# Design review: a nanobody against Cu-Zn superoxide dismutase

The starting design is a 123-residue nanobody (VHH) that sits on a patch of Paenibacillus Cu-Zn superoxide dismutase made mostly of loops.

Target sequence: MKSLTIIMTVSLGLLALTGCQNVKSAATTEAASPPSELKVSLIGMSGQSIGTAKLTSVQEGVQIELQVSGLTPGLHGLHFHEKAICEAPSFESAGAHFNPMKKEHGFLNPKGAHAGDLPNLVVDEQGNGKFNAITKAVVMLPNKSNSLLKQGGTSLVIHEKEDDLKTDPTGNSGKRIACGAVK

Starting design: QVQLVESGGGLVQAGGSLRLSCTASGRTLSSDPMAWFRQAPGKERDRVSAIASNNGNTWYHDSVKGRFTISRDNAKNTVYLQMNSLKPEDTAVYYCAALRYVGGGGEEDFDYWGQGTQVTVSS

The two are predicted to dock like this:
């Protein structure tokens, strides 16, 4: 690594033929801003695409707009998980619920919630789910402990059963049936 | 401009009942998790009960479980707290609160608060 800036000074016979100073270059900055909007593609247990989510940074936190299909009717647990790795069919690769503040599960739990905890997804009788909420518990600025875009990313995971919103550690929401990497 | 207005407080003898109401304006509460808190003189404000937005699951503090019931009437944009078998230690100002933006379930996480209604239980 080098850089050089030259000041015309004189000197003296400083023959510093030192063309080698590795000075940090001021031009190598990580100046790119994190995205204000991110698309997440969700896959089901057979690896098939089931839909998408759009995550948008807003003043209050992150807005989540999710549309999916091909799921069983009823309520399904929905959470951010700690790793951006969606290996079907089990999605155990996504890790635990995203919980950088070391809280317990669930809005109804007075020691809750995980930063990744969300309301249930409602899936209609045709197998379609739509979800729209703003969470203030996470951000998309990558250098924050509650960032969805931290090193290693996170994932958005749909569970087979309703989240009871109070039972640590998972709300009794059952196994994971869909996953989308957030990175 | 969400406003929450509690009503139904008052003086009641021990063993009696009261029903508190919390009516919202400026926003439909059917999608918002709601909670009742109370603050007795000299004490911290504690969560008494909570109700989730879309499945109606509830939570009760152990000190009121079996005696208090939270419910919601979406057509009236109102949440209720039915308080039965009241005890002197239930004396407090009762507040309703709403969680507009998803977050935790502690006092600091609730976005909208009512002004409070006094409940006094005499022996």
């Amino acid at each position: 690594m080098k850089s050089l800036t030259i000041i015309m000074t004189v000197s003296l016979g400083l023959l510093a033929l030192t063309g080698c100073q590795n000075v940090k270059s001021a031009a190598t900055t990580e100046a790119a801003s994190p995205p204000s909007e991110l698309k997440v593609s969700l896959i089901g247990m057979s690896g098939q695409s089931i839909g998408t989510a759009k995550l948008t940074s807003v003043q209050e936190g992150v807005q989540i707009e999710l549309q999916v299909s091909g799921l069983t009717p009823g309520l399904h647990g929905l959470h951010f998980h700690e790793k951006a790795i969606c290996e079907a069919p089990s999605f155990e690769s996504a890790g635990a619920h995203f919980n950088p503040m070391k809280k317990e599960h669930g809005f109804l739990n007075p020691k809750g919630a995980h930063a990744g905890d969300l309301p249930n997804l409602v899936v209609d009788e045709q197998g379609n789910g739509k979800f729209n909420a703003i969470t203030k518990a996470v951000v998309m600025l990558p250098n924050k402990s509650n960032s969805l875009l931290k090193q290693g990313g996170t994932s958005l995971v749909i569970h087979e059963k309703e989240d009871d919103l109070k039972t640590d550690p998972t709300g009794n929401s059952g196994k994971r049936i869909a996953c989308g990497a957030v990175k | 401009q969400v406003q929450l207005v509690e009503s139904g407080g008052g003086l009641v003898q021990a063993g009696g009942s009261l029903r508190l109401s919390c009516t919202a304006s400026g926003r439909t509460l059917s999608s918002d998790p709601m909670a009742w808190f109370r603050q007795a003189p000299g004490k911290e404000r504690d969560r008494v009960s909570a109700i989730a937005s879309n499945n109606g699951n509830t939570w009760y503090h152990d000190s009121v479980k079996g005696r208090f019931t939270i419910s919601r009437d979406n057509a009236k944009n109102t949440v209720y707290l039915q308080m039965n078998s009241l005890k002197p230690e239930d004396t407090a100002v009762y507040y309703c609160a709403a969680l507009r933006y998803v977050g935790g379930g502690g006092e600091e996480d609730f976005d909208y608060w009512g002004q409070g209604t006094q409940v006094t239980v005499s022996s």

All structures and binding effects here are computed, not measured. Numbering runs sequentially along each chain and follows no antibody scheme.

The binder's Pro33, Ala50, Leu99 and Phe110 gather around target Phe107, while framework residues Arg47 and Trp59 meet the same target loop. CDR2 faces target Asn120 and the stretch from Glu162 to Lys166. In CDR3, Tyr101 and Val102 lie along target Ile134 to Lys136, and the binder's Asp109 and Asp111 also engage that lysine. Each mutant is built on the template, the best design so far.

## 1. Leu29Ile, Asn55Gly, Gly105Tyr

Leu29 has no stable target contact, Asn55 rests against target Leu75 and hydrogen-bonds to target Glu162, and Gly105 grazes target Phe107 and Gly112. This variant shows far poorer predicted binding. It cannot be placed reliably on the target, so contacts offer no explanation.

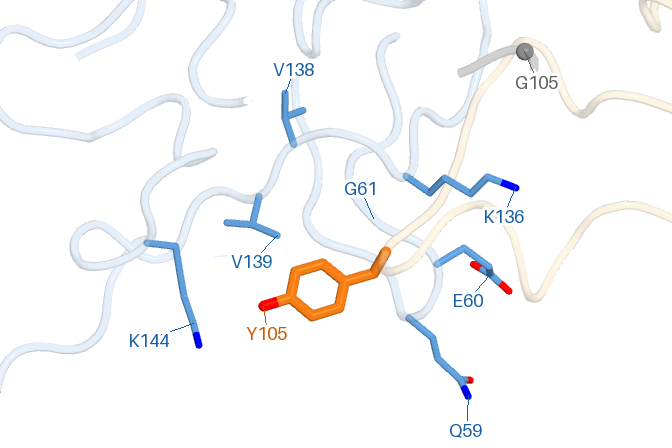
Gly105Tyr is overlaid on the template's pose, with the old residue gray, the new one orange and target residues, including Glu60, Lys136 and Val138, blue. The close-ups each come from a single predicted structure, whose polar contacts are dashed; some don't hold up in repeat predictions, and the text doesn't count them.

## 2. Ala50Glu, Asp109Tyr

Ala50 sits against target Phe107, and the Asp109 backbone hydrogen-bonds to target Lys136. With both mutations, the modelled binder appears to bind much less tightly. No dependable pose emerges, though a charged glutamate may be costly to bury beside an aromatic ring.

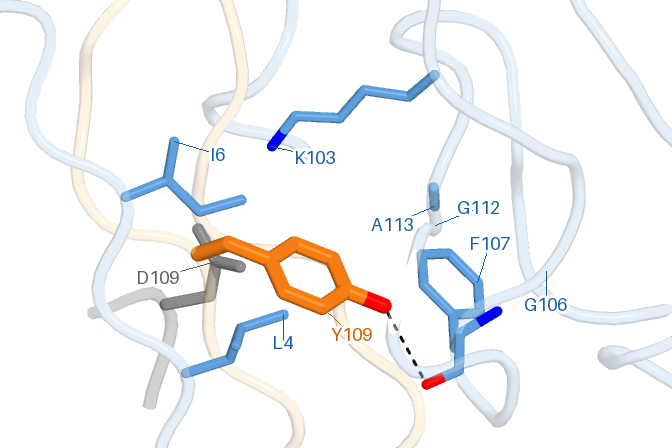
Asp109Tyr is shown with target Lys103, Phe107, Gly112 and Ala113.

## 3. Pro33Leu, Val102Phe

Pro33, in CDR1, touches target Phe107. Val102 contacts target Leu118, Pro119, Ile134 and Thr135, and pairs backbone to backbone with target Ile134 and Lys136. Judged against the template, these mutations confer improved predicted binding, and both are carried forward.

Leu33 reaches target Leu108 as well as Phe107. Phe102 keeps the backbone pairing, adds a backbone hydrogen bond to target Thr135 and lies against target Phe107, Pro119 and Ala133. The Tyr101 backbone also gains a bond to target Lys136. Fuller hydrophobic burial of target Phe107 probably helps, though neither mutation is tested alone.

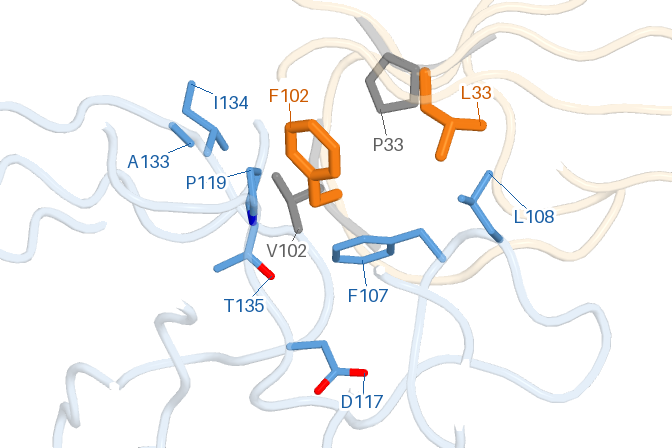
Val102Phe and Pro33Leu are shown with target Phe107, Leu108, Pro119 and Ile134.

## 4. Asn54Asp, Gly103Tyr, Asp109Asn

Asn54 hydrogen-bonds to the backbone of target Asn120, Gly103 skims target Phe107, Ala113, Lys136 and Ala137, and the Asp109 backbone bonds to that lysine. These mutations make for a far worse binder in the prediction.

Asp54 adds a bond to target Asn120 and Tyr103 presses on target Lys136 and Ala137, but the backbone bonds from binder positions 101 and 109 to the lysine disappear. Bulk at 103 or the lost charge at 109 may unsettle CDR3.

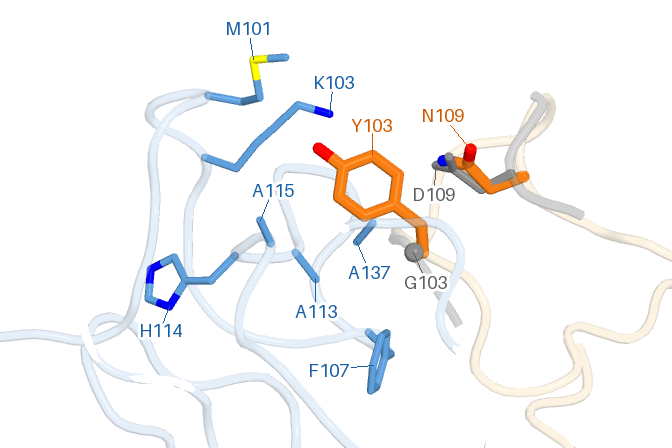
Gly103Tyr and Asp109Asn are shown with target Phe107, Ala113 and Ala137.

## 5. Thr58Trp, Tyr101Glu, Gly104Tyr

The Thr58 backbone bonds to target Lys166, Tyr101 lies across target Glu60, Ile134 and Lys136, and Gly104 brushes target Phe107, Gly112 and Ala113. The mutant shows much poorer computed binding.

Trp58 keeps the backbone bond, and Tyr104 gains contacts with target Met101, Lys103, Ala115 and Ala137. However, Glu101 sits close to target Glu60, and repulsion between like charges plausibly contributes to the loss.

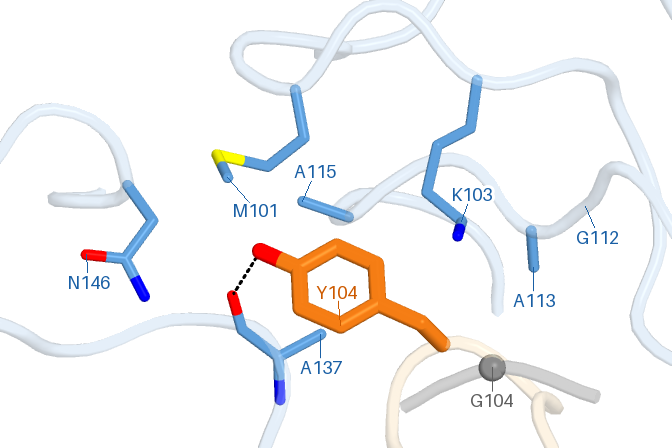
Gly104Tyr is shown with target Met101, Lys103, Ala115 and Ala137.

## 6. Tyr101Ser, Asp111Gly

Both original residues engage target Lys136, Tyr101 through packing and its backbone, Asp111 through a salt bridge. With these mutations, the binder is predicted to bind far less tightly.

Ser101 hardly reaches the target, Gly111 has no stable contact, and Asp109 loses its bond to the lysine. The likely cause is the combined loss of nonpolar cover and a charge partner for target Lys136.

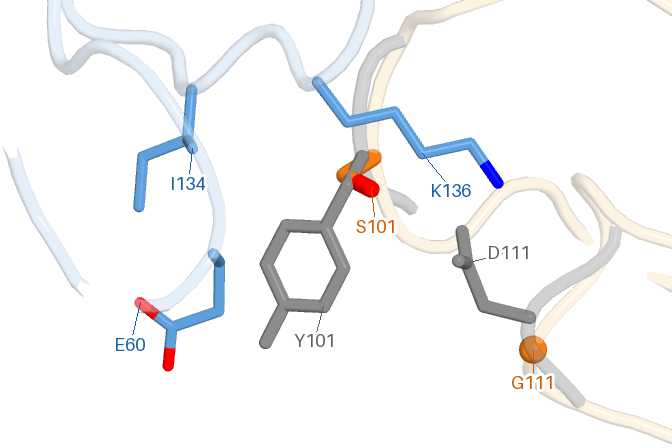
Tyr101Ser and Asp111Gly are shown with target Glu60, Ile134 and Lys136.

## 7. Asn55His, Gly103Ile

In the template, Asn55 hydrogen-bonds to target Glu162 and the backbone of target Asp163, while Gly103 only skims the surface. The pair confers sharply diminished predicted binding.

His55 trades those bonds for contact with target Leu75, and Ile103 meets target Lys136 and Ala137. Arg47 and Leu99 lose contacts with target Phe107, suggesting that added bulk shifts how the binder sits.

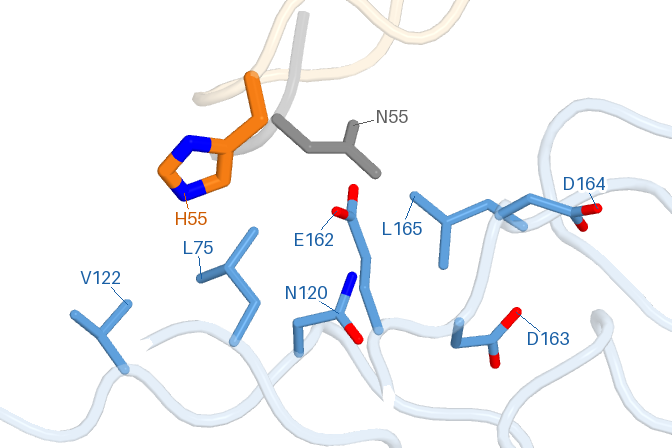
Asn55His is shown with target Leu75, Glu162 and Asp163.

## 8. Leu99Val, Gly105Thr, Asp111Ser

Leu99 touches target Phe107, Gly105 shares a backbone bond with target Gly112, and Asp111 pairs with target Lys136. Together the mutations are expected to make for a much worse binder.

Val99 and Ser111 lose steady contact, while Thr105 settles on the target's Phe107 loop. Asp109 takes up a salt bridge to target Lys136, but these gains apparently cannot replace the original CDR3 arrangement.

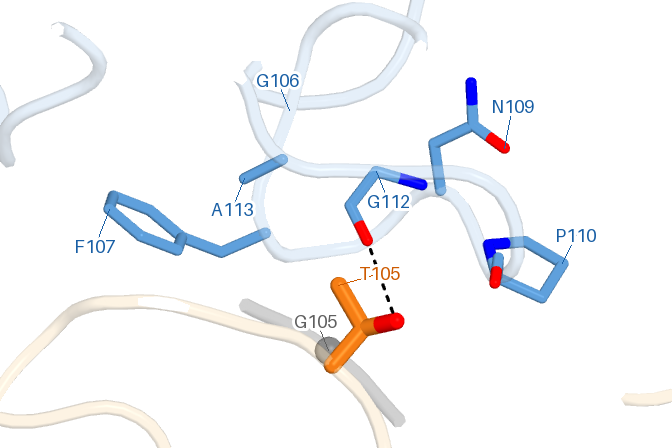
Gly105Thr is shown with target Phe107, Asn109, Pro110 and Gly112.

## 9. Tyr101Arg, Gly105Asp

Tyr101 covers target Glu60, Ile134 and Lys136, and Gly105 bonds to the backbone of target Gly112. This variant shows poorer predicted binding.

Arg101 forms no salt bridge with target Glu60 and merely grazes target Ile134 and Thr135, while Asp105 finds no stable partner. Phe102 also loses its bond to target Thr135. Charged side chains seem ill suited to one or both sites.

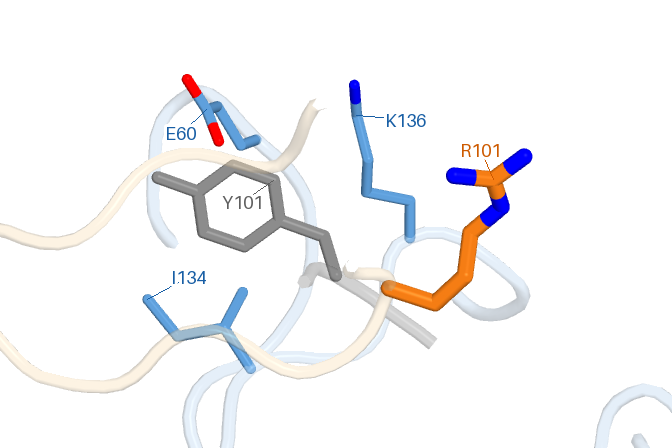
Tyr101Arg is shown with target Glu60, Ile134 and Lys136.

## 10. Tyr101Arg, Asp111Glu

Tyr101 lies against target Lys136, whose charge Asp111 balances. With both replaced, the modelled binder appears to bind far less tightly.

Here Arg101 does contact target Glu60, Ile134 and Lys136, but Glu111 fails to keep the salt bridge. Since glutamate preserves the charge, side-chain length may matter at 111, although its effect is not separated from the arginine's.

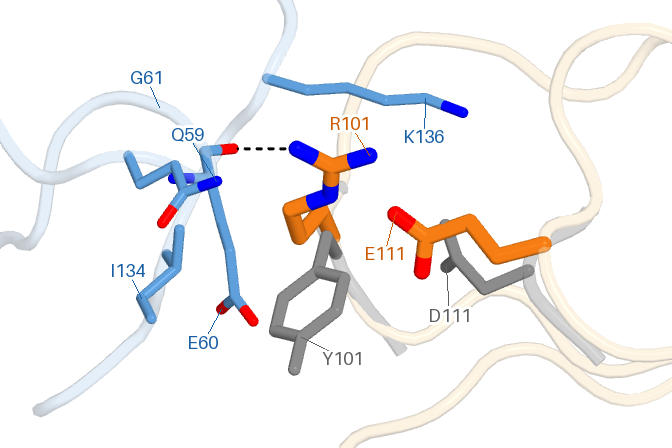
Tyr101Arg and Asp111Glu are shown with target Glu60, Ile134 and Lys136.

## 11. Asn55Arg, Tyr101Gly, Gly104Asn

Asn55 bonds to target Glu162 and Asp163, Tyr101 spans target Glu60, Ile134 and Lys136, and Gly104 makes only glancing contact. Relative to the template, the mutations confer greatly diminished computed binding.

Arg55 gains a salt bridge to target Glu162, and Asn104 a backbone bond to target Ala113. Gly101 retains almost no contact, and losing the ring probably outweighs those polar gains.

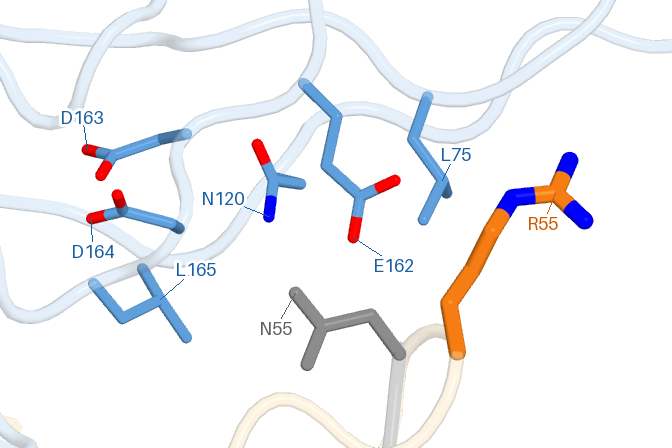
Asn55Arg is shown with target Leu75, Glu162 and Asp163.

## 12. Asn57Ser, Leu99Asn

Asn57 hydrogen-bonds to the backbone of target Asp164, and Leu99 leans on target Phe107. These mutations make for a worse predicted binder.

Ser57 preserves the bond, whereas Asn99 loses contact, and Tyr101 and Gly105 lose their backbone bonds to the target. A polar residue at 99 may support the shape of CDR3 less well.

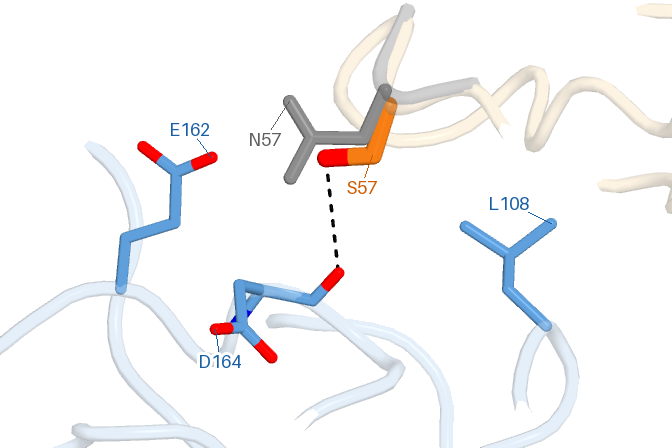
Asn57Ser is shown with target Leu108, Glu162 and Asp164.

## 13. Asn57Lys, Thr58Met, Gly103Trp

Asn57 and Thr58 bond to target Asp164 and Lys166 respectively, and Gly103 lies lightly beside target Lys136 and Ala137. The mutant shows far poorer modelled binding.

Lys57 makes only faint contact, Met58 keeps the backbone bond, and Trp103 presses on target Lys136 and Ala137. As with tyrosine and isoleucine at 103, Leu99 parts from target Phe107, so the loop may need glycine's small size or flexibility.

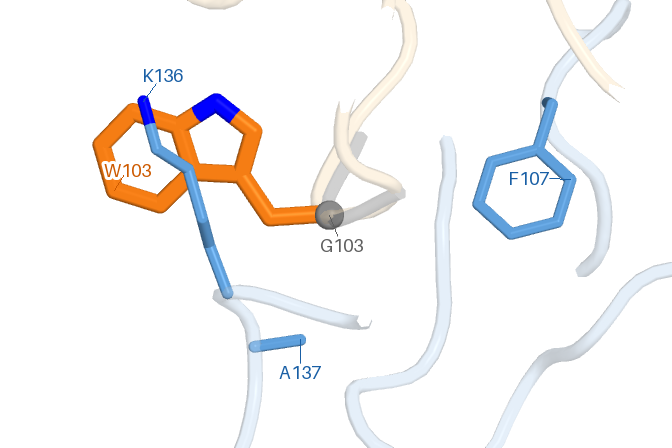
Gly103Trp is shown with target Phe107, Lys136 and Ala137.

## 14. Ile51Gln, Phe102Tyr

Ile51 grazes target Leu108, and Phe102 sits against target Phe107, Pro119 and Ala133. With these mutations, the binder is predicted to bind about as tightly, and the template is retained.

Gln51 stays marginal. Tyr102 loses target Ala133 but keeps the other ring contacts and the backbone bonds, suggesting that either ring serves.

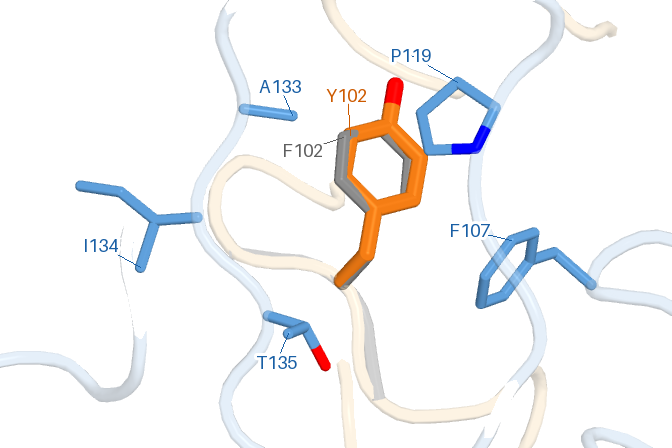
Phe102Tyr is shown with target Phe107, Pro119 and Ala133.

## 15. Asn54Gln, Tyr101Trp

Asn54 bonds to the backbone of target Asn120, and Tyr101 rests on target Glu60, Ile134 and Lys136. Judged against the template, the pair confers diminished predicted binding.

Gln54 adds contacts with target Pro119 and Asn120. Trp101, however, holds only target Ile134, and Phe102 loses its backbone bond to that residue. The larger ring may disturb the pairing with the target strand.

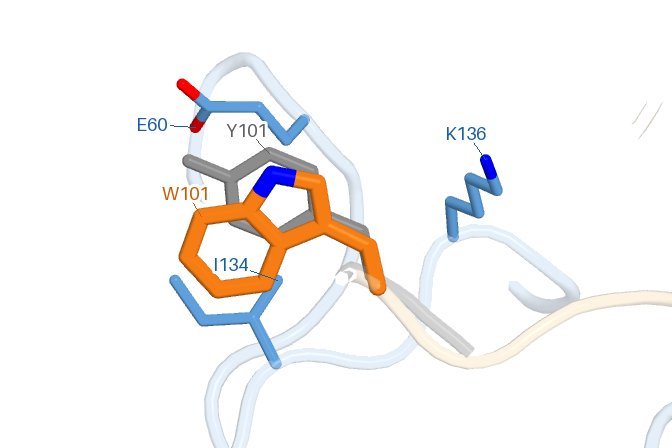
Tyr101Trp is shown with target Glu60, Ile134 and Lys136.

## 16. Asn55Gly, Asn57Lys

Asn55 hydrogen-bonds to target Glu162 and Asp163, and Asn57 to the backbone of target Asp164. These mutations make for a better binder in the prediction, and both join the template.

Gly55 scarcely meets the target, while Lys57 lies along target Glu162 and Asp164. No salt bridge appears, but a positive charge plausibly suits this acidic stretch, and glycine may give it room. Both mutations also occur in poorer designs (mutants 1 and 13), so their effect may depend on each other or be masked there by other changes.

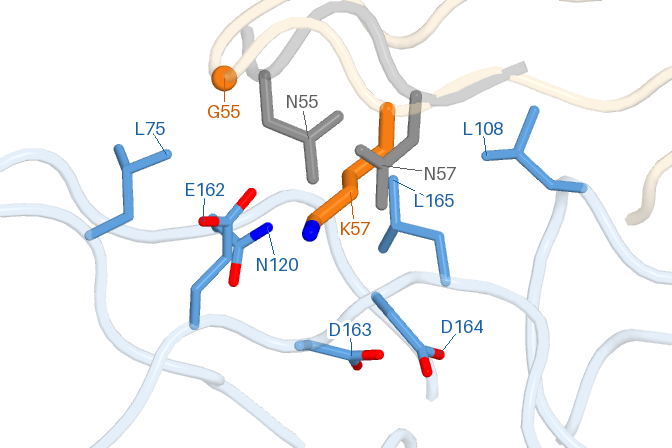
Asn55Gly and Asn57Lys are shown with target Leu75, Glu162 and Asp164.

## 17. Leu29Ile, Asn54Pro, Gly105Phe

Leu29 has no stable contact. In the current template, Asn54 only brushes target Leu75, Asn120 and Val122, and Gly105 grazes target Phe107 and Gly112. This variant shows better predicted binding and becomes the template.

Ile29 stays off the interface. Pro54 nestles against target Leu75, Asn120 and Val122, and Phe105 covers target Phe107 through Pro110. Arg47 trades its bonds to target Phe107 and Leu108 for packing against target Pro110, and Leu99 leaves target Phe107. The two new, largely nonpolar contacts probably outweigh those losses, though their separate shares are unknown.

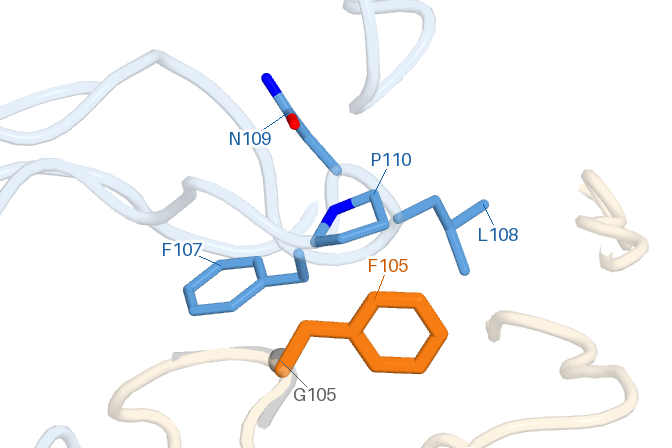
Gly105Phe is shown with target Phe107, Leu108, Asn109 and Pro110.

## The best design and what the target favors

Mutant 17 is the best overall, with a confidently modelled interface and far better predicted binding than the start. It carries Leu29Ile, Pro33Leu, Asn54Pro, Asn55Gly, Asn57Lys, Val102Phe and Gly105Phe.

Final design: QVQLVESGGGLVQAGGSLRLSCTASGRTISSDLMAWFRQAPGKERDRVSAIASPGGKTWYHDSVKGRFTISRDNAKNTVYLQMNSLKPEDTAVYYCAALRYFGGFGEEDFDYWGQGTQVTVSS

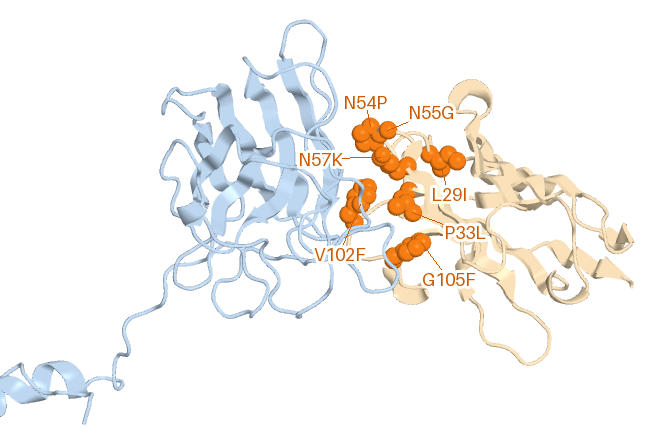
The final complex has the target in pale blue, the binder in pale orange and the side chains that differ from the start as orange spheres.

Every mutant combines changes, so preferences at single positions are inferences. The predictions favor hydrophobic cover for the target's Phe107 loop, supplied by leucine at binder position 33, Trp59, phenylalanine or tyrosine at 102, and phenylalanine at 105. They also favor keeping the backbone pairing at 102, with Tyr101, Asp109 and Asp111 gathered around target Lys136. In CDR2, they favor Pro54 against target Leu75 and Val122, and Gly55 with Lys57 near the acidic stretch, although Lys57 is not a steady contact in the final model. The backbone bond from position 58 survives every side chain tried.

The predictions argue against replacing the binder's Tyr101, Asp109 or Asp111, even with similar residues, and against enlarging Gly103 or Gly104, shortening Leu99 or making it polar, or placing a negative charge at 50. They favor added contacts that leave CDR3's hold on target Ile134 to Lys136 intact.